Nanobody design against an ester cyclase

The target is an ester cyclase from Pedosphaera parvula.

Target sequence: MRNGRTTLYNLMAKENATVVARWFEEVWNQGKVSTINELMAKDGLAYGLGAGPIHGPKGFLPFFQQIKSAFPDVNIKCEQFVTEGDLVATRWSATMTHGGHFLGKESTGKQVKTDGMSICRIRDGQILESWNNWDLHGVMQQLG

Starting nanobody, numbered sequentially rather than by an antibody scheme: EVQLVESGGGLVQAGGSLRLSCVASGILSADSLLAWYRQPPGNERDWVATIVNGGTEYADSVKGRFTVSRDNAKNTLYLQMNSLEPEDTATYYCWDIISNIWGQGTLVTVSS

All structures and binding outcomes here are computational predictions, and none has been measured.

Step 1 makes G54I in the binder's CDR2, and the mutation is predicted to impair binding. G54 only grazes target L11, and with isoleucine there the nanobody cannot be placed reliably on the target. The loop may need glycine's small size or backbone freedom, though there are no new contacts to confirm this. The starting design remains the running best.

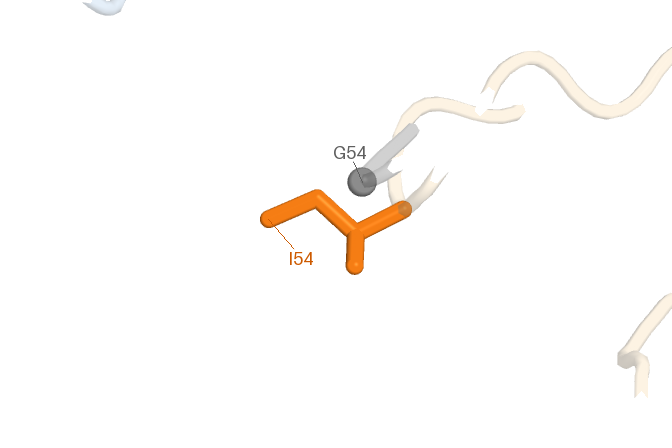
Close-up of G54I, with the old side chain gray and the new one orange; target residues, blue in the close-ups, are too distant to be drawn here. Each close-up shows one of several predicted models, with close polar atoms joined by dashes; the text counts only contacts that most of the models share.

Step 2, S99N in CDR3, is predicted to be harmless but brings no gain. Serine lightly touches target K77, whereas asparagine finds no lasting partner, and binder E44 also loses its packing against target K32. Neither contact appears to matter much, and S99 stays.

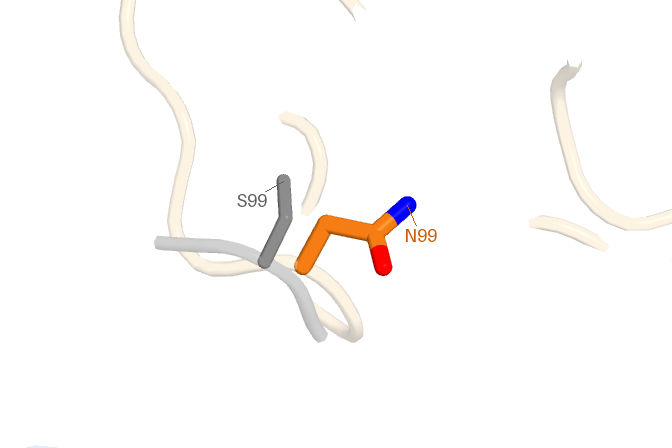
Close-up of S99N, with no target residue near enough to be drawn.

Step 3, V52F+N53D in CDR2, is predicted to improve binding. V52 rests against target K14 alone, while F52 spreads over L11, K14 and E15 of the target helix. Position 53 only brushes target L11 and K14, before and after. A ring covering leucine and the aliphatic stems of charged residues is a plausible source of the gain, but aspartate near a lysine could also contribute. Both mutations enter the running best.

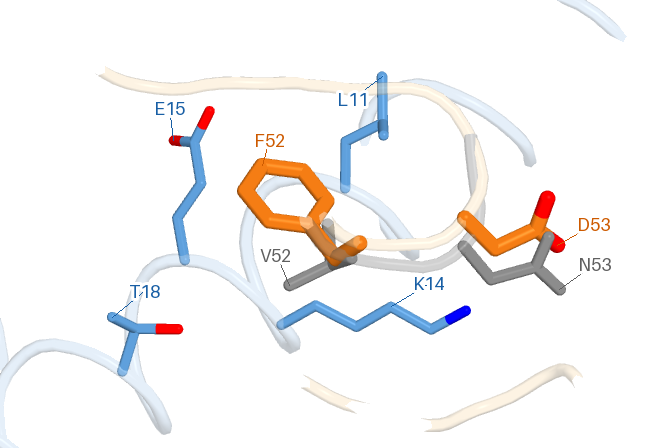
V52F+N53D, shown with target L11, K14, E15 and T18.

Step 4, I97V in CDR3, scores about level with the running best. Isoleucine makes glancing contact with target A21 and F81, and valine settles against F81. Either branched hydrophobic residue seems to suit this nonpolar patch, and I97 is retained.

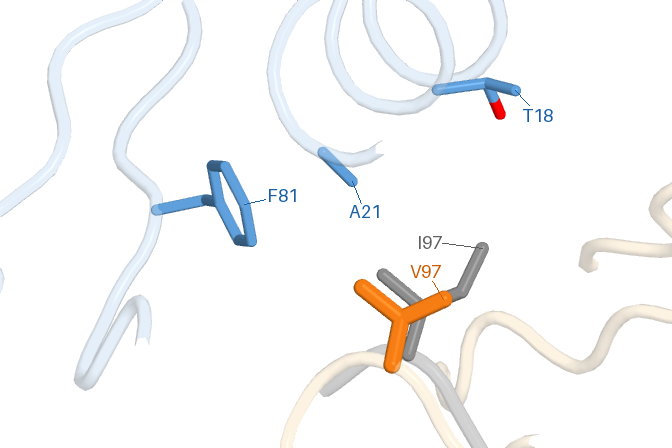
I97V beside target T18, A21 and F81.

Step 5 makes F52I, which is expected to hurt. Isoleucine still reaches target L11 and E15 but gives up the packing that phenylalanine has with K14. Binder E57 also stops resting against target E15. The comparison suggests that hydrophobicity alone is insufficient at position 52 and that the ring's broad face matters. F52 stays.

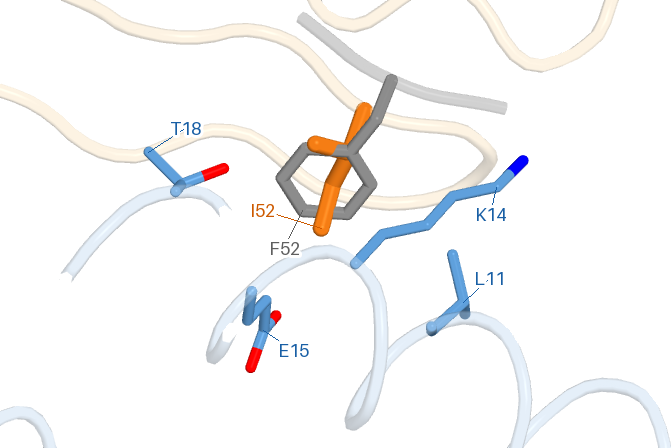
F52I with target L11, K14, E15 and T18.

Step 6, D53I+I97E, scores far below the running best. Beforehand, binder D53 skims target L11 and K14, and binder I97 skims A21 and F81; afterward, no dependable binding arrangement emerges. Removing an acid near a lysine could be costly, as could stripping water from a glutamate beside a nonpolar patch. The two effects cannot be separated, and both mutations are dropped.

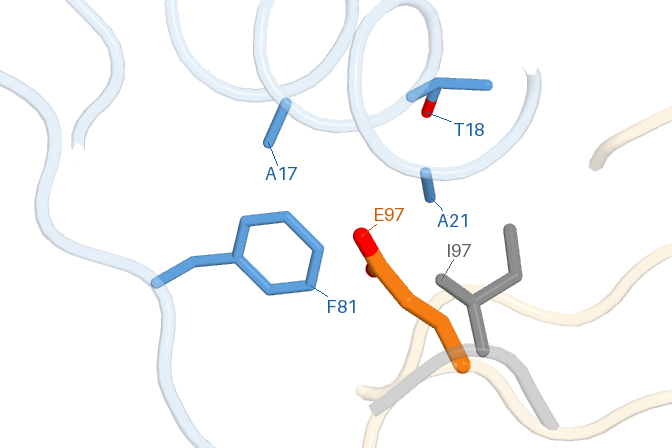
I97E, with the variant laid onto the earlier design's pose, near target A17, T18, A21 and F81.

Step 7 combines F52L+D53N and is predicted to be harmful. It replaces the ring lying across target L11, K14 and E15 and returns the lightly engaged position 53 to a neutral amide. The variant's placement is too uncertain to give contacts. The outcome agrees with a preference for an aromatic residue at 52, although the lost charge may share the blame. Neither mutation is kept.

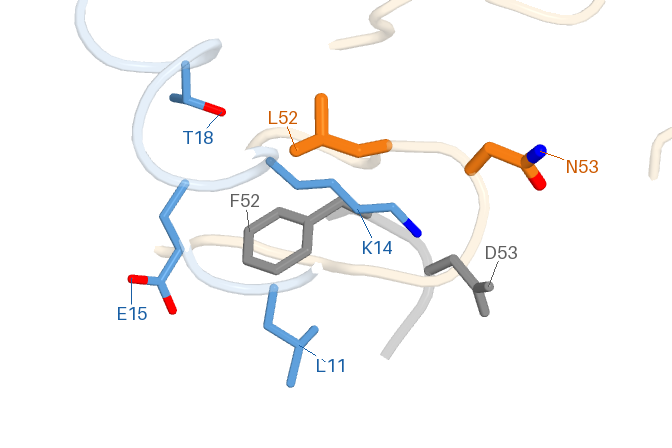
F52L+D53N alongside target L11, K14, E15 and T18.

Step 8, F52K, is predicted to impair binding severely. Phenylalanine's contacts with target L11, K14 and E15 give way to a complex with no well-defined geometry. Lysine might seem a match for target E15, but it would also bring a positive charge near K14, and it offers no flat surface to cover the helix. Either could explain the loss, and the running best keeps F52.

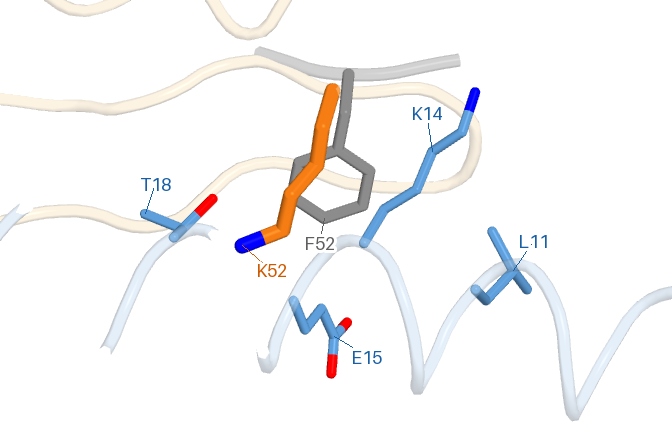
F52K, with target L11, K14, E15 and T18 drawn.

Step 9, D53N+W95P, is expected to hurt greatly. Binder W95 in CDR3 lies against target A21 and E25, while D53 has only marginal contact with L11 and K14. The mutant cannot be positioned with confidence. Proline removes a large aromatic surface and a backbone hydrogen-bond donor, so it may disturb the base of CDR3 as well as the interface. That makes it a likely cause, but it is not tested alone. The pair is discarded.

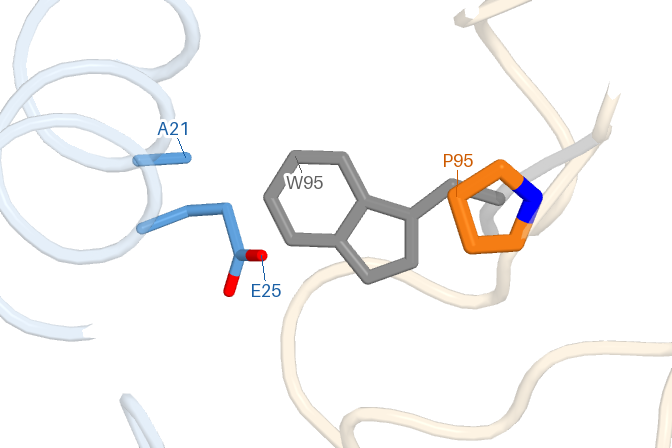
W95P, with the variant superimposed on the earlier design's pose, beside target A21 and E25.

Step 10, L33F+I98D, scores above the running best. In CDR1, L33 contacts target K14, whereas F33 lies over A17, T18, A21 and F81, a largely nonpolar surface whose small side chains leave room for a ring. In CDR3, position 98 gives up its packing with target F81 and now just grazes K77 and C78. Binder W47 gains contact with target T18, and the salt bridge from binder D31 to target K14 disappears. The wider aromatic coverage may outweigh these losses, but the gain belongs to the pair, and both mutations are carried forward.

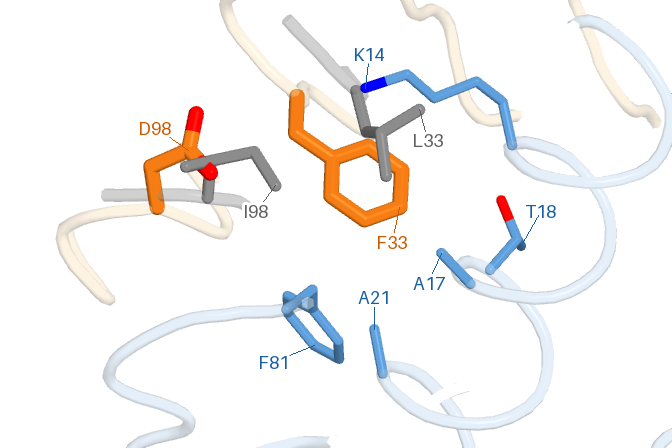
L33F+I98D among target K14, A17, T18, A21 and F81.

Step 11, F33L+G54W, is predicted to be very harmful. It takes the ring away from target A17, T18, A21 and F81 and puts a bulky residue where glycine only brushes L11. No reliable complex results. The outcome fits both a useful F33 and the poor tolerance of bulk suggested by G54I, without showing how much each matters. The running best is unchanged.

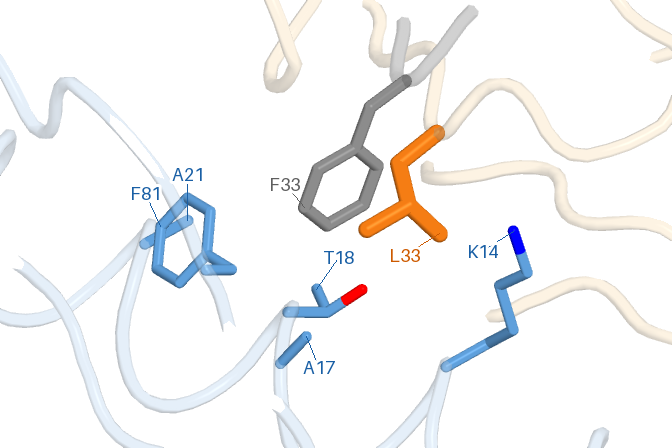
F33L with target K14, A17, T18, A21 and F81.

Step 12, S99E, is expected neither to help nor to hurt. Glutamate, like serine, stays at the fringe of target K77, and no salt bridge appears despite the opposite charges. Together with S99N, this suggests a peripheral position that accepts various polar residues. S99 is kept.

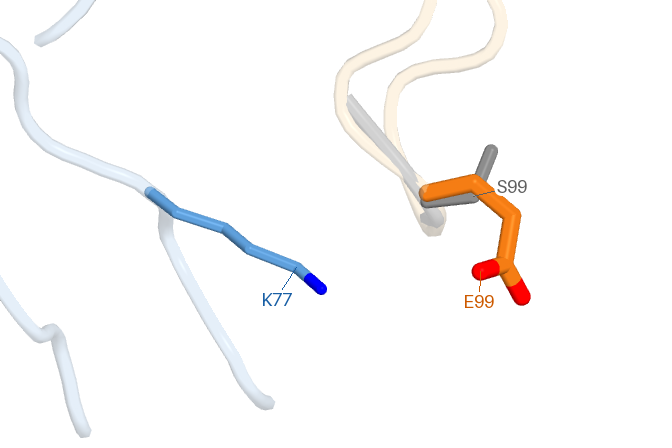
S99E next to target K77.

Step 13, D98G, is predicted to be helpful. Aspartate has only faint contact with target K77 and C78, and glycine has similarly faint contact with those and E79. The clearer changes are in CDR2: binder D53 now packs against target K14 and forms a salt bridge with it, while F52 trades contact with target E15 for A17. Removing a poorly engaged charge, or loosening CDR3, may let the whole nanobody sit more favorably. G98 joins the running best.

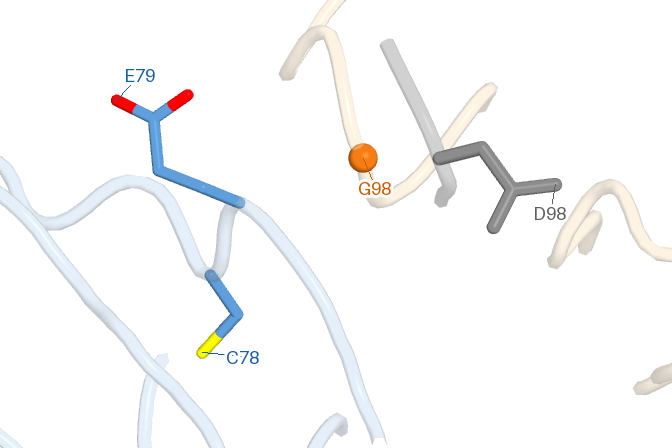
D98G near target C78 and E79.

Step 14, N100S in CDR3, scores far below the running best. Asparagine lies against target K77, but the shorter serine holds no consistent contact. Binder F33 also loses target A21 and F81, and W47 loses T18, although F52 regains E15. These distant changes suggest that N100 anchors one edge of the interface and helps set the nanobody's orientation. It stays in place.

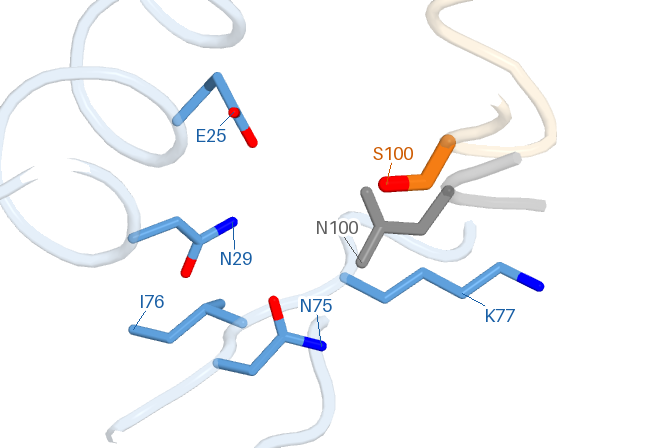
N100S with target E25, N29, N75, I76 and K77.

Step 15, G55A in CDR2, is predicted to improve binding. Glycine sits at the limit of contact with target L11, K14 and E15, and alanine fits against all of them. The added methyl group probably fills a small gap between the loop and the helix. A55 becomes part of the running best.

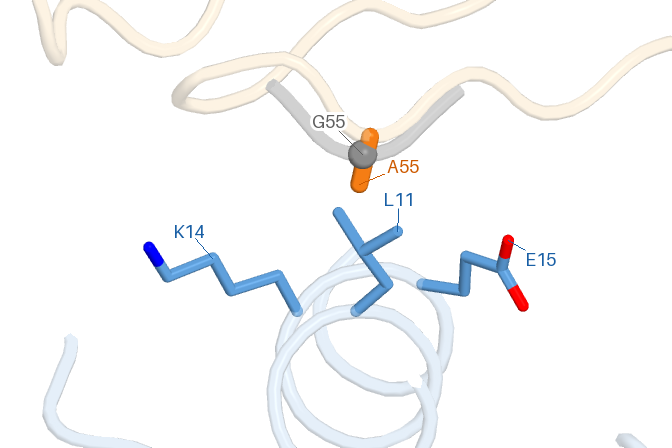
G55A beside target L11, K14 and E15.

Step 16, F33Q, is expected to hurt. Glutamine remains near target A17, T18, A21 and F81 but only skims the surface that phenylalanine covers closely, and binder A55 loses its packing with target E15. This single mutation supports a role for F33 itself: a flexible polar amide seems a poor substitute for a ring on this patch. F33 is retained.

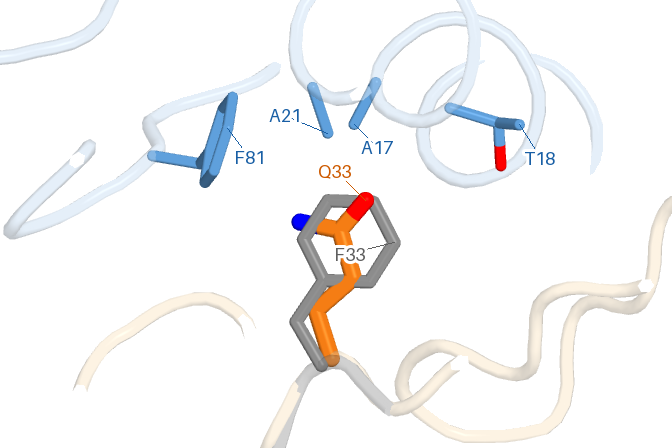
F33Q facing target A17, T18, A21 and F81.

Step 17, A55V, is predicted to be harmless, with no advantage. Valine meets target L11, K14 and E15 just as alanine does. There appears to be room for a slightly larger side chain, but it reaches no new partner, so A55 stays.

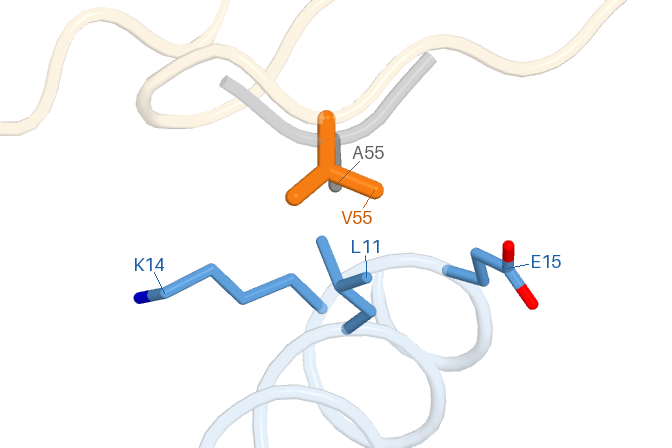
A55V with target L11, K14 and E15.

The overall best is the design from step 15, carrying L33F+V52F+N53D+G55A+I98G. It scores far above the starting nanobody, and its interface is predicted with confidence.

Final sequence: EVQLVESGGGLVQAGGSLRLSCVASGILSADSFLAWYRQPPGNERDWVATIFDGATEYADSVKGRFTVSRDNAKNTLYLQMNSLEPEDTATYYCWDIGSNIWGQGTLVTVSS

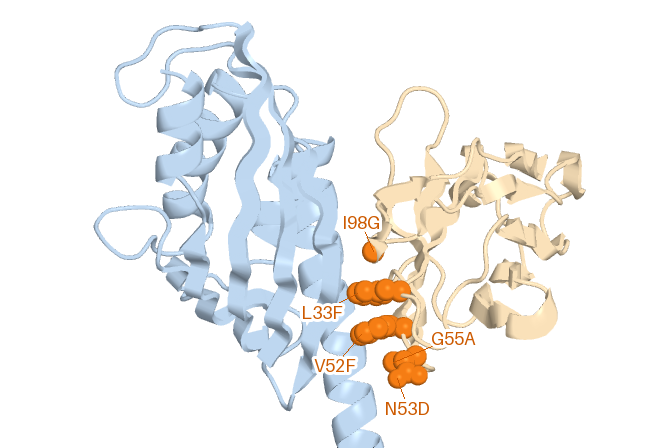
The whole final complex, with the target pale blue, the binder pale orange and the side chains that differ from the start as orange spheres.

For this target, the predictions favor aromatic coverage of the helical face and the adjoining strand residue F81. Binder F33 covers target A17, T18, A21 and F81, while F52 covers K14, A17 and F81. Beside these rings, modest nonpolar residues suffice: alanine or valine at binder position 55, and isoleucine or valine at 97. In CDR3, the predictions favor glycine over aspartate at 98 and strongly favor asparagine over serine at 100, where it rests on target K77 and, in the final model, hydrogen-bonds to N75. Binder D53 pairs with target K14, though its own contribution is never isolated, and position 99 tolerates each polar residue tried.

The framework supplies much of the remaining modelled interface. Binder Y37 hydrogen-bonds to target E26, and E44, R45 and D46 engage target K32 through packing, a backbone hydrogen bond and a salt bridge, respectively. Binder W47 and T50 meet target T18, with W47 also reaching R22, and W102 joins CDR3's W95 against target E25. These positions are not tested individually, nor is binder E57, which sits close to the like charge of target E15.

The predictions argue against replacing F52 with an aliphatic residue or lysine, putting glutamine at 33, adding bulk at G54, or shortening N100. Proline at 95, isoleucine at 53 and glutamate at 97 are also best avoided, although the evidence against them comes only from paired mutations.